# Minibinder variants against a class I fumarate hydratase

The site on this aerobic class I fumarate hydratase, from the Terrabacteria group, posed a mixed chemical problem. Hydrophobic side chains lay beside a glycine-rich loop, with charged residues around them. A binder had to cover the nonpolar surface while compensating any polar groups it cut off from water.

Target sequence: MIEINTPFNENILSNLKPFDRVLITGIIYMARDQAHKKMKEEGIPFNIKGQCIYHCGPSEARDNMIIGSAGPTSSYRMNAYMPYLFDKGLKAFIGKGKVEDSVIESMIRNKCVYFGAIGGLGAKLSKCIKKQNIIAYENLGTEALREIYVEKFPAIVIINSNGESIYERDRDNNE

Starting minibinder, 67 residues: DDPGFQFSEDMQVQLWLYKMLYPDLTDEESQEFFDEAEARLSEREIRNFRRHMRREYGRDFERRYRR

A model of the two together, with the target as the first chain:
């Protein structure tokens, strides 16, 4: 396990390799489809440099919960926005699924990392979220842009800052 | 036994993530993972998923997996 803290910089990210297991601690941002669209159309309403976006729209919190179930959504739907965000200083995103080559190309030029989160365990992942605030687009409900504080959020490196990918490396595996 | 079968790359990532979290998962949390995984799988994929989980986790899988 590699423990990493946000905001990210090149030193911590440049040493990561596909399949590396990380625990993320710090401020990250939670957004999905409509929040990404708003950021591109209206501008980014927070200091994005060095930051990480978690592709998620959580369920409604029950009594005394900070946040509801917080499992990842498919990052493919945000592909069109990711090069723009990386060019503005975003350093990482957390999601699931494959991404397009244009996203990988923008990650390489900006030295960014794609982390995978486990599906089906939204309740467990929400326990890693210790604070949350809606910071923009409140009318989008579950798709509102959130600032969250996470402690030891479990993830795996899918694509590193050099464009090395689980999907390519897995093809050379003995399995 | 299903020679030639491979999980999709996305499912392989999910299996790696489950393995990473496994020591800290409750039985209920493990069952949630199993339900989510199987909801997206064909019958062939489900048979191979259960075989993989039994091979990797043995009796712990049998205890956690509800029918």
């Amino acid at each position: 396990m590699i423990e990493i803290n946000t905001p990210f910089n090149e030193n911590i990210l440049s040493n990561l390799k596909p399949f590396d297991r990380v625990l993320i601690t710090g401020i990250i941002y939670m957004a999905r489809d409509q929040a990404h669209k708003k950021m591109k159309e209206e501008g980014i309403p927070f200091n994005i440099k060095g930051q990480c976006i978690y592709h998620c729209g959580p369920s409604e919190a029950r009594d005394n919960m900070i946040i509801g179930s917080a499992g990842p959504t498919s990052s493919y739907r945000m592909n069109a926005y990711m090069p723009y965000l990386f060019d503005k200083g975003l350093k990482a995103f957390i999601g699931k699924g494959k991404v397009e080559d244009s996203v990988i190309e923008s990650m390489i030029r900006n030295k960014c990392v794609y982390f995978g989160a486990i599906g089906g365990l939204g309740a467990k992942l929400s326990k890693c979220i210790k604070k949350q605030n809606i910071i923009a687009y409140e009318n989008l409900g579950t798709e509102a842009l959130r600032e969250i504080y996470v402690e030891k959020f479990p993830a795996i490196v899918i694509i590193n800052s050099n464009g090395e990918s689980i999907y390519e490396r897995d093809r050379d595996n003995n399995e | 036994d299903d020679p030639g079968f491979q999980f999709s790359e996305d499912m392989q990532v999910q299996l790696w993530l489950y393995k990473m979290l496994y020591p800290d998962l409750t039985d209920e949390e493990s069952q949630e993972f199993f339900d989510e995984a199987e909801a997206r799988l064909s019958e062939r994929e489900i048979r191979n998923f259960r075989r993989h989980m039994r091979r990797e986790y043995g009796r712990d899988f049998e205890r956690r997996y509800r029918r």

All structures and outcomes here came from computation, and none was measured. Each design made one mutation in the baseline, meaning the best binder up to that point.

## 1. Glu29Tyr

Against the baseline, Glu29Tyr was predicted to bind far worse. Glu29, in the binder's second helix, had rested against target Lys124 and formed salt bridges with it and Lys127. With tyrosine, the binder could not be placed reliably, suggesting that the lost negative charge had helped to anchor it.

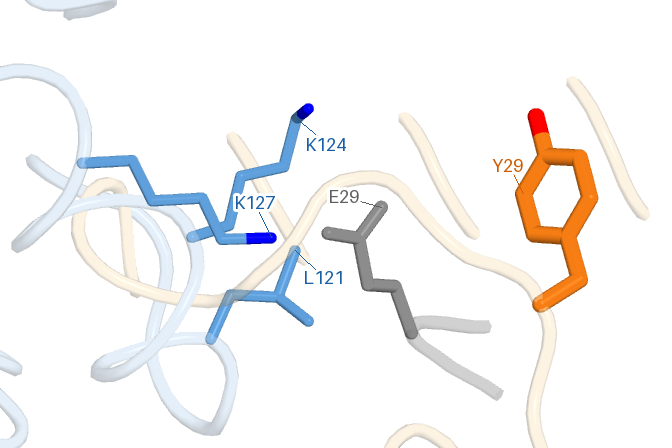
Glu29Tyr laid onto the earlier pose, with the old side chain gray, the new one orange, and target Leu121, Lys124 and Lys127 blue. Throughout, dashed lines are the polar contacts of just the one model drawn; some don't hold up in repeat predictions, and the text doesn't count them.

## 2. Gln6Glu

Gln6Glu left the binder's predicted potency about the same. Neither side chain at this binder loop position kept a steady contact with the target, which probably explained the indifference. The baseline kept Gln6.

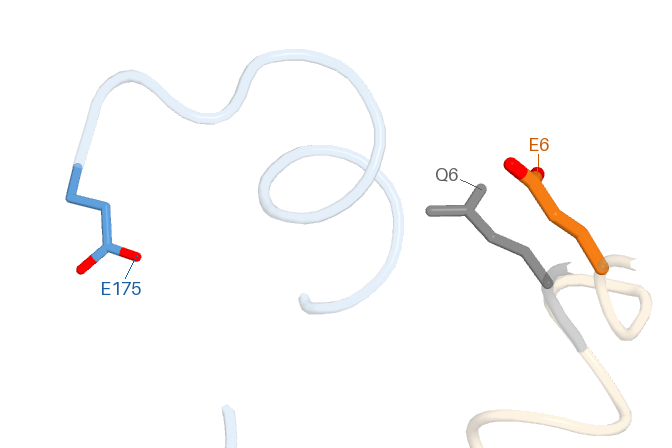
Gln6Glu, shown with target Glu175.

## 3. Glu29Leu

The Glu29Leu variant was expected to be less able to bind and was set aside. Leucine could not reproduce the salt bridges to target Lys124 and Lys127, and no dependable binding geometry emerged. An aliphatic side chain apparently could not stand in for the carboxylate either.

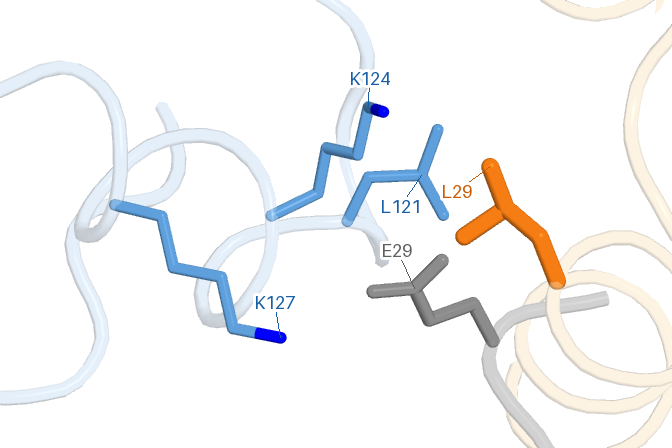
Glu29Leu, shown with target Leu121, Lys124 and Lys127.

## 4. Asp24Glu

The Asp24Glu variant bound about as well as the baseline in the model. At the end of the binder's first helix, Asp24 had hydrogen-bonded through its backbone to target Lys124. The longer glutamate instead formed a salt bridge with target Arg21, while binder Leu17 and Met20 lost some packing. Gains and losses may have cancelled, and Asp24 stayed.

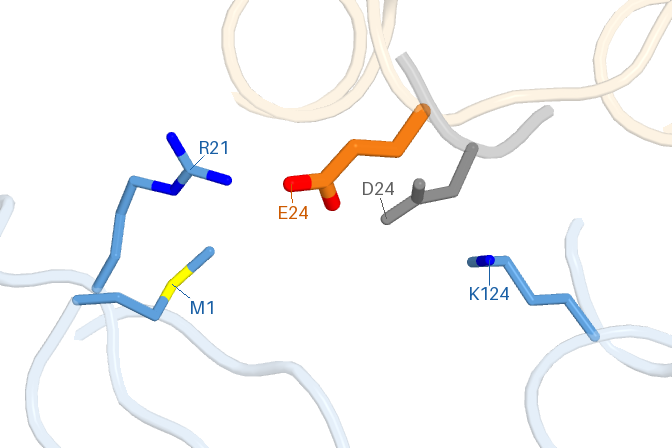
Asp24Glu, shown with target Met1, Arg21 and Lys124.

## 5. Glu32Tyr

In a word, the predicted effect of Glu32Tyr was neutral. Glutamate and tyrosine at this second-helix position both only grazed target Gly120 and Leu121, so the ring seemed to find little to bury. The mutation was not kept.

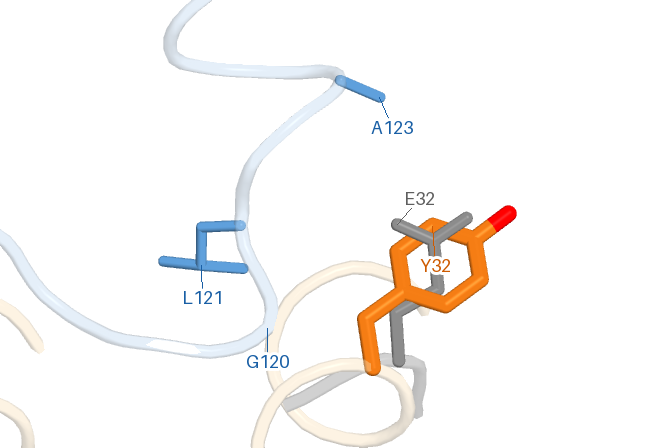
Glu32Tyr, shown with target Gly120, Leu121 and Ala123.

## 6. Asp10Thr

For Asp10Thr, computed binding was on par with the baseline. Asp10, in the first helix, had hydrogen-bonded to target Tyr167, whereas threonine merely brushed target Gly97. Binder Val13 and Leu17 lost some packing, and binder Tyr18 gained contact with target Ile118. The hydrogen bond appeared dispensable, but the baseline was unchanged.

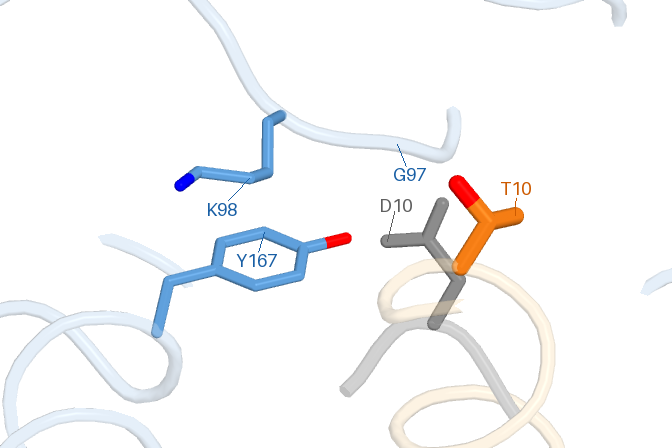
Asp10Thr, shown with target Gly97, Lys98 and Tyr167.

## 7. Glu9Pro

Compared with the baseline, Glu9Pro was predicted to bind better. Glu9, early in the first helix, had formed a salt bridge with target Lys98 and leaned on target Tyr167. Proline gave up the bridge and lay against both Ile166 and Tyr167 of the target. Proline is often tolerated in a helix's first turn, and its compact nonpolar ring plausibly suited this patch. This design became the baseline.

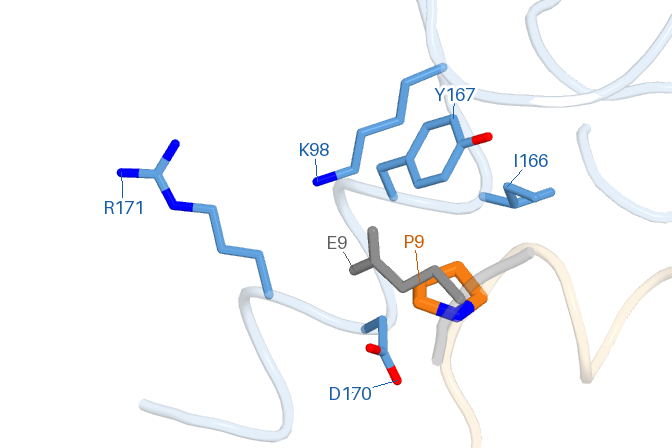
Glu9Pro, shown with target Lys98, Ile166, Tyr167 and Asp170.

## 8. Glu36Tyr

Glu36Tyr raised the binder's predicted potency. Glu36, in the second helix, had paired with the charge of target Lys96 and lain over target Gly119 and Gly120. Tyrosine kept the glycine contacts and hydrogen-bonded to the lysine instead. Glycines leave the backbone accessible, so a flat ring may have covered them better while still offering a polar group. Tyr36 joined Pro9 in the baseline.

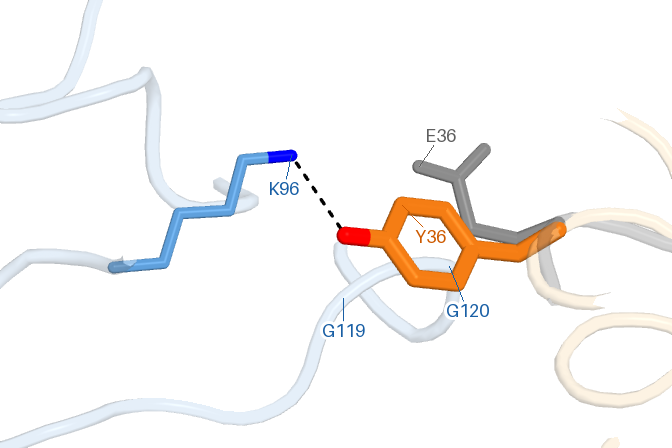
Glu36Tyr, shown with target Lys96, Gly119 and Gly120.

## 9. Val13Arg

Val13Arg was expected to leave the binder far less able to bind. Val13, in the first helix, had nestled against target Ile158 and Ile166, and the arginine variant had no reliable placement. A long, charged side chain probably could not be accommodated among those isoleucines. Val13 stayed.

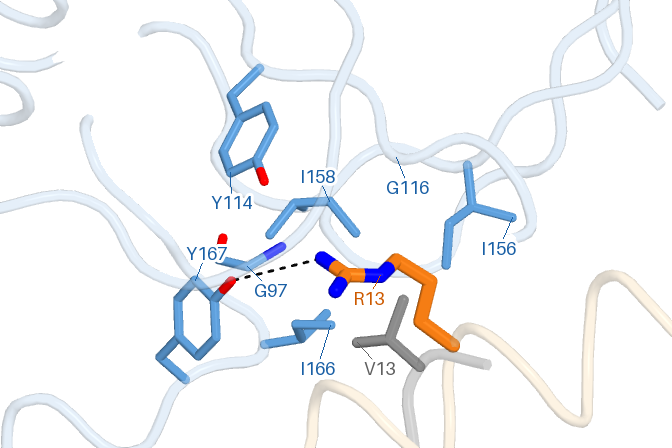
Val13Arg, shown with target residues including Ile156, Ile158, Ile166 and Tyr167.

## 10. Glu29Trp

The Glu29Trp variant bound far worse in the model and was dropped. It removed the carboxylate that had paired with target Lys124 and Lys127, and the binder's position became uncertain. Like tyrosine and leucine, tryptophan is uncharged, which pointed to charge pairing as the likely need here.

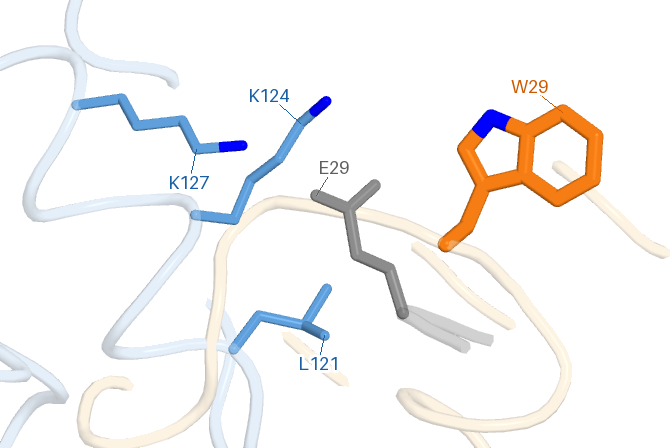
Glu29Trp laid onto the earlier pose, with target Leu121, Lys124 and Lys127.

## 11. Pro9Ile

Put briefly, the prediction for Pro9Ile was worse. In this baseline binder Pro9 touched target Tyr167, and isoleucine reached Ile166 and Asp170 as well. The added contacts did not explain the decline, though proline's backbone rigidity may have mattered. Pro9 was retained.

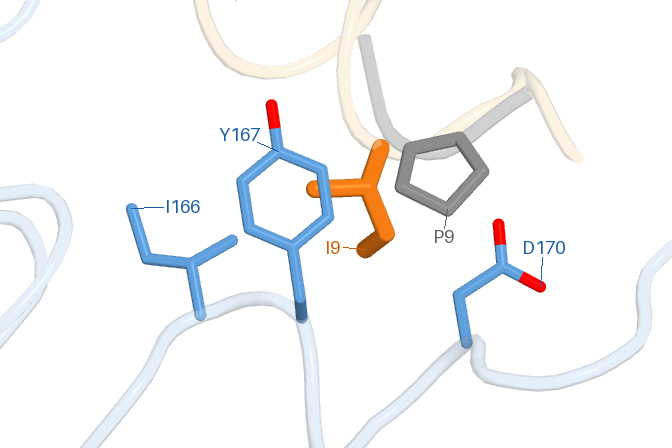
Pro9Ile, shown with target Ile166, Tyr167 and Asp170.

## 12. Gln14Phe

For Gln14Phe, computed binding was far weaker than the baseline's. Gln14, in the first helix, had hydrogen-bonded to the backbone of target Ala117 and Gly119 while touching Ile118. Phenylalanine lay against target Ile118 and Gly119 but could not make those bonds, probably leaving polar backbone groups covered without a partner. Gln14 stayed.

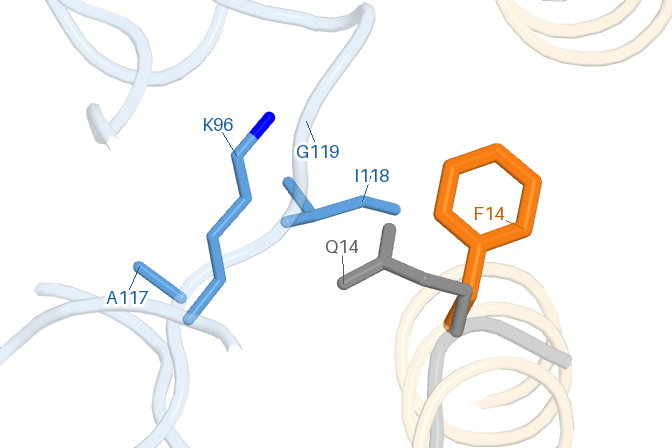
Gln14Phe, shown with target Lys96, Ala117, Ile118 and Gly119.

## 13. Trp16Glu

Trp16Glu was predicted to make the binder more potent. Trp16, in the first helix, had rested on target Phe19, whereas glutamate lay against target Ile156 with no salt bridge. Binder Gln12 and Val13 now reached target Phe19, and binder Pro9 regained target Ile166. Removing the bulky indole may have let the helix settle more closely. The mutation was carried into the baseline.

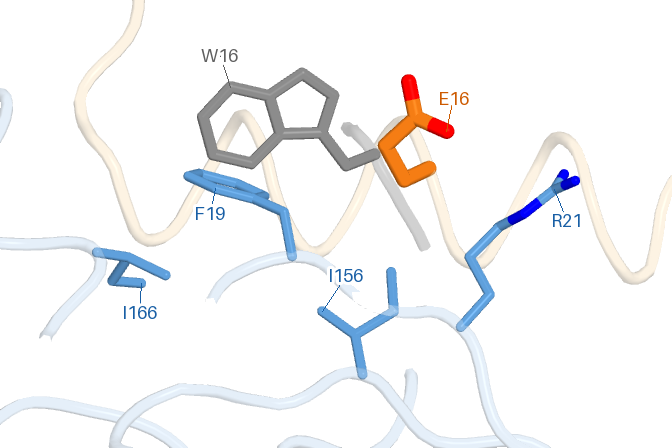
Trp16Glu, shown with target Phe19, Arg21, Ile156 and Ile166.

## 14. Pro9Tyr

The Pro9Tyr variant was expected to be less able to bind. Proline had contacted target Ile166, Tyr167 and Asp170, while tyrosine met Lys98 and Tyr167. Contacts shifted along the first helix, with binder Gln12 and Val13 losing target Phe19 as others formed. The larger, less constrained residue may have disturbed the helix's seating, and it was not kept.

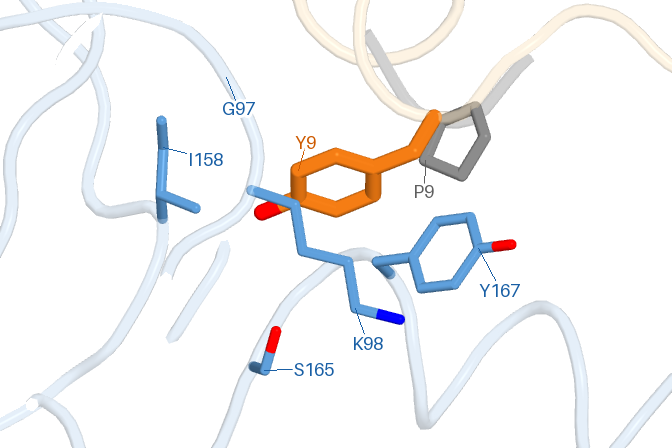
Pro9Tyr, with the old binder laid onto the new pose and target residues including Lys98, Ile158 and Tyr167.

## 15. Asp24Thr

The Asp24Thr variant was modelled to bind about as well as the baseline. Threonine preserved the backbone hydrogen bond to target Lys124 and also bonded to it through the side chain. Binder Lys19, however, came near the like-charged target Arg21, possibly offsetting any gain. Asp24 remained.

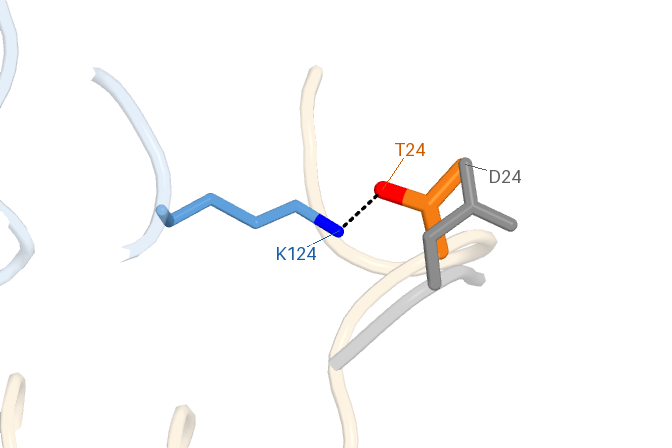
Asp24Thr, shown with target Lys124.

## 16. Glu32Asp

The computed verdict on Glu32Asp was neutral. Like glutamate, the shorter aspartate only skimmed target Gly120 and Leu121. Together with the tyrosine result, this suggested a peripheral position, and the baseline stood.

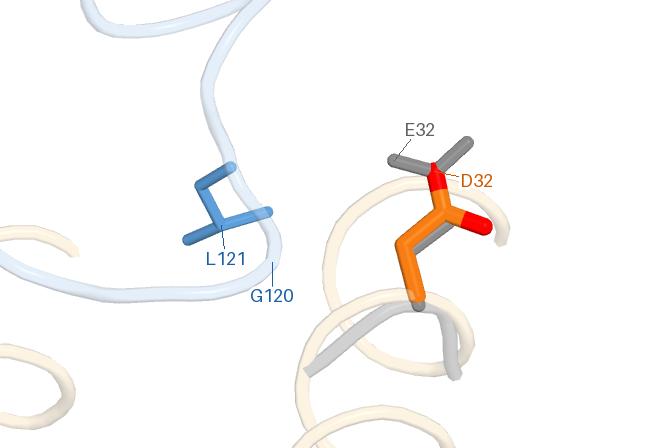
Glu32Asp, shown with target Gly120 and Leu121.

## The best design and what the target favored

The best design was design 13, which combined Glu9Pro, Glu36Tyr and Trp16Glu. It was predicted to bind far better than the start, with a confidently modelled interface.

Final sequence: DDPGFQFSPDMQVQLELYKMLYPDLTDEESQEFFDYAEARLSEREIRNFRRHMRREYGRDFERRYRR

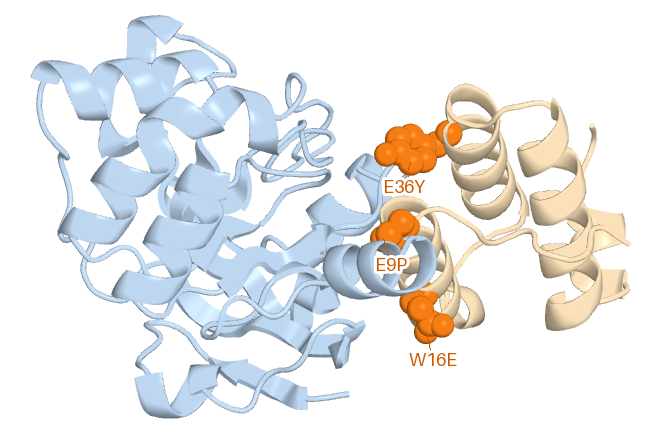
The final complex, with the target pale blue, the binder pale orange and the side chains that differ from the start as orange spheres.

The binder's first helix carried most of the modelled interface. Its Val13, Leu17, Met20 and Leu21 formed a nonpolar face over target Phe19, Ile118, Pro154, Ile156 and Ile166, joined by binder Leu25 and Phe33 near target Leu121. Of these binder residues, only Val13 was varied.

Around that core, the predictions favored a binder with glutamine at 14 to hydrogen-bond to the target backbone and glutamate at 29 to pair with target Lys124. They preferred compact proline at 9, glutamate over bulky tryptophan at 16, and tyrosine at 36 across the target's glycine loop. Binder positions 6, 10, 24 and 32 tolerated the mutations tried without benefiting. The predictions disfavored isoleucine or tyrosine in place of Pro9, arginine at 13, phenylalanine at 14, and uncharged hydrophobic or aromatic side chains at 29.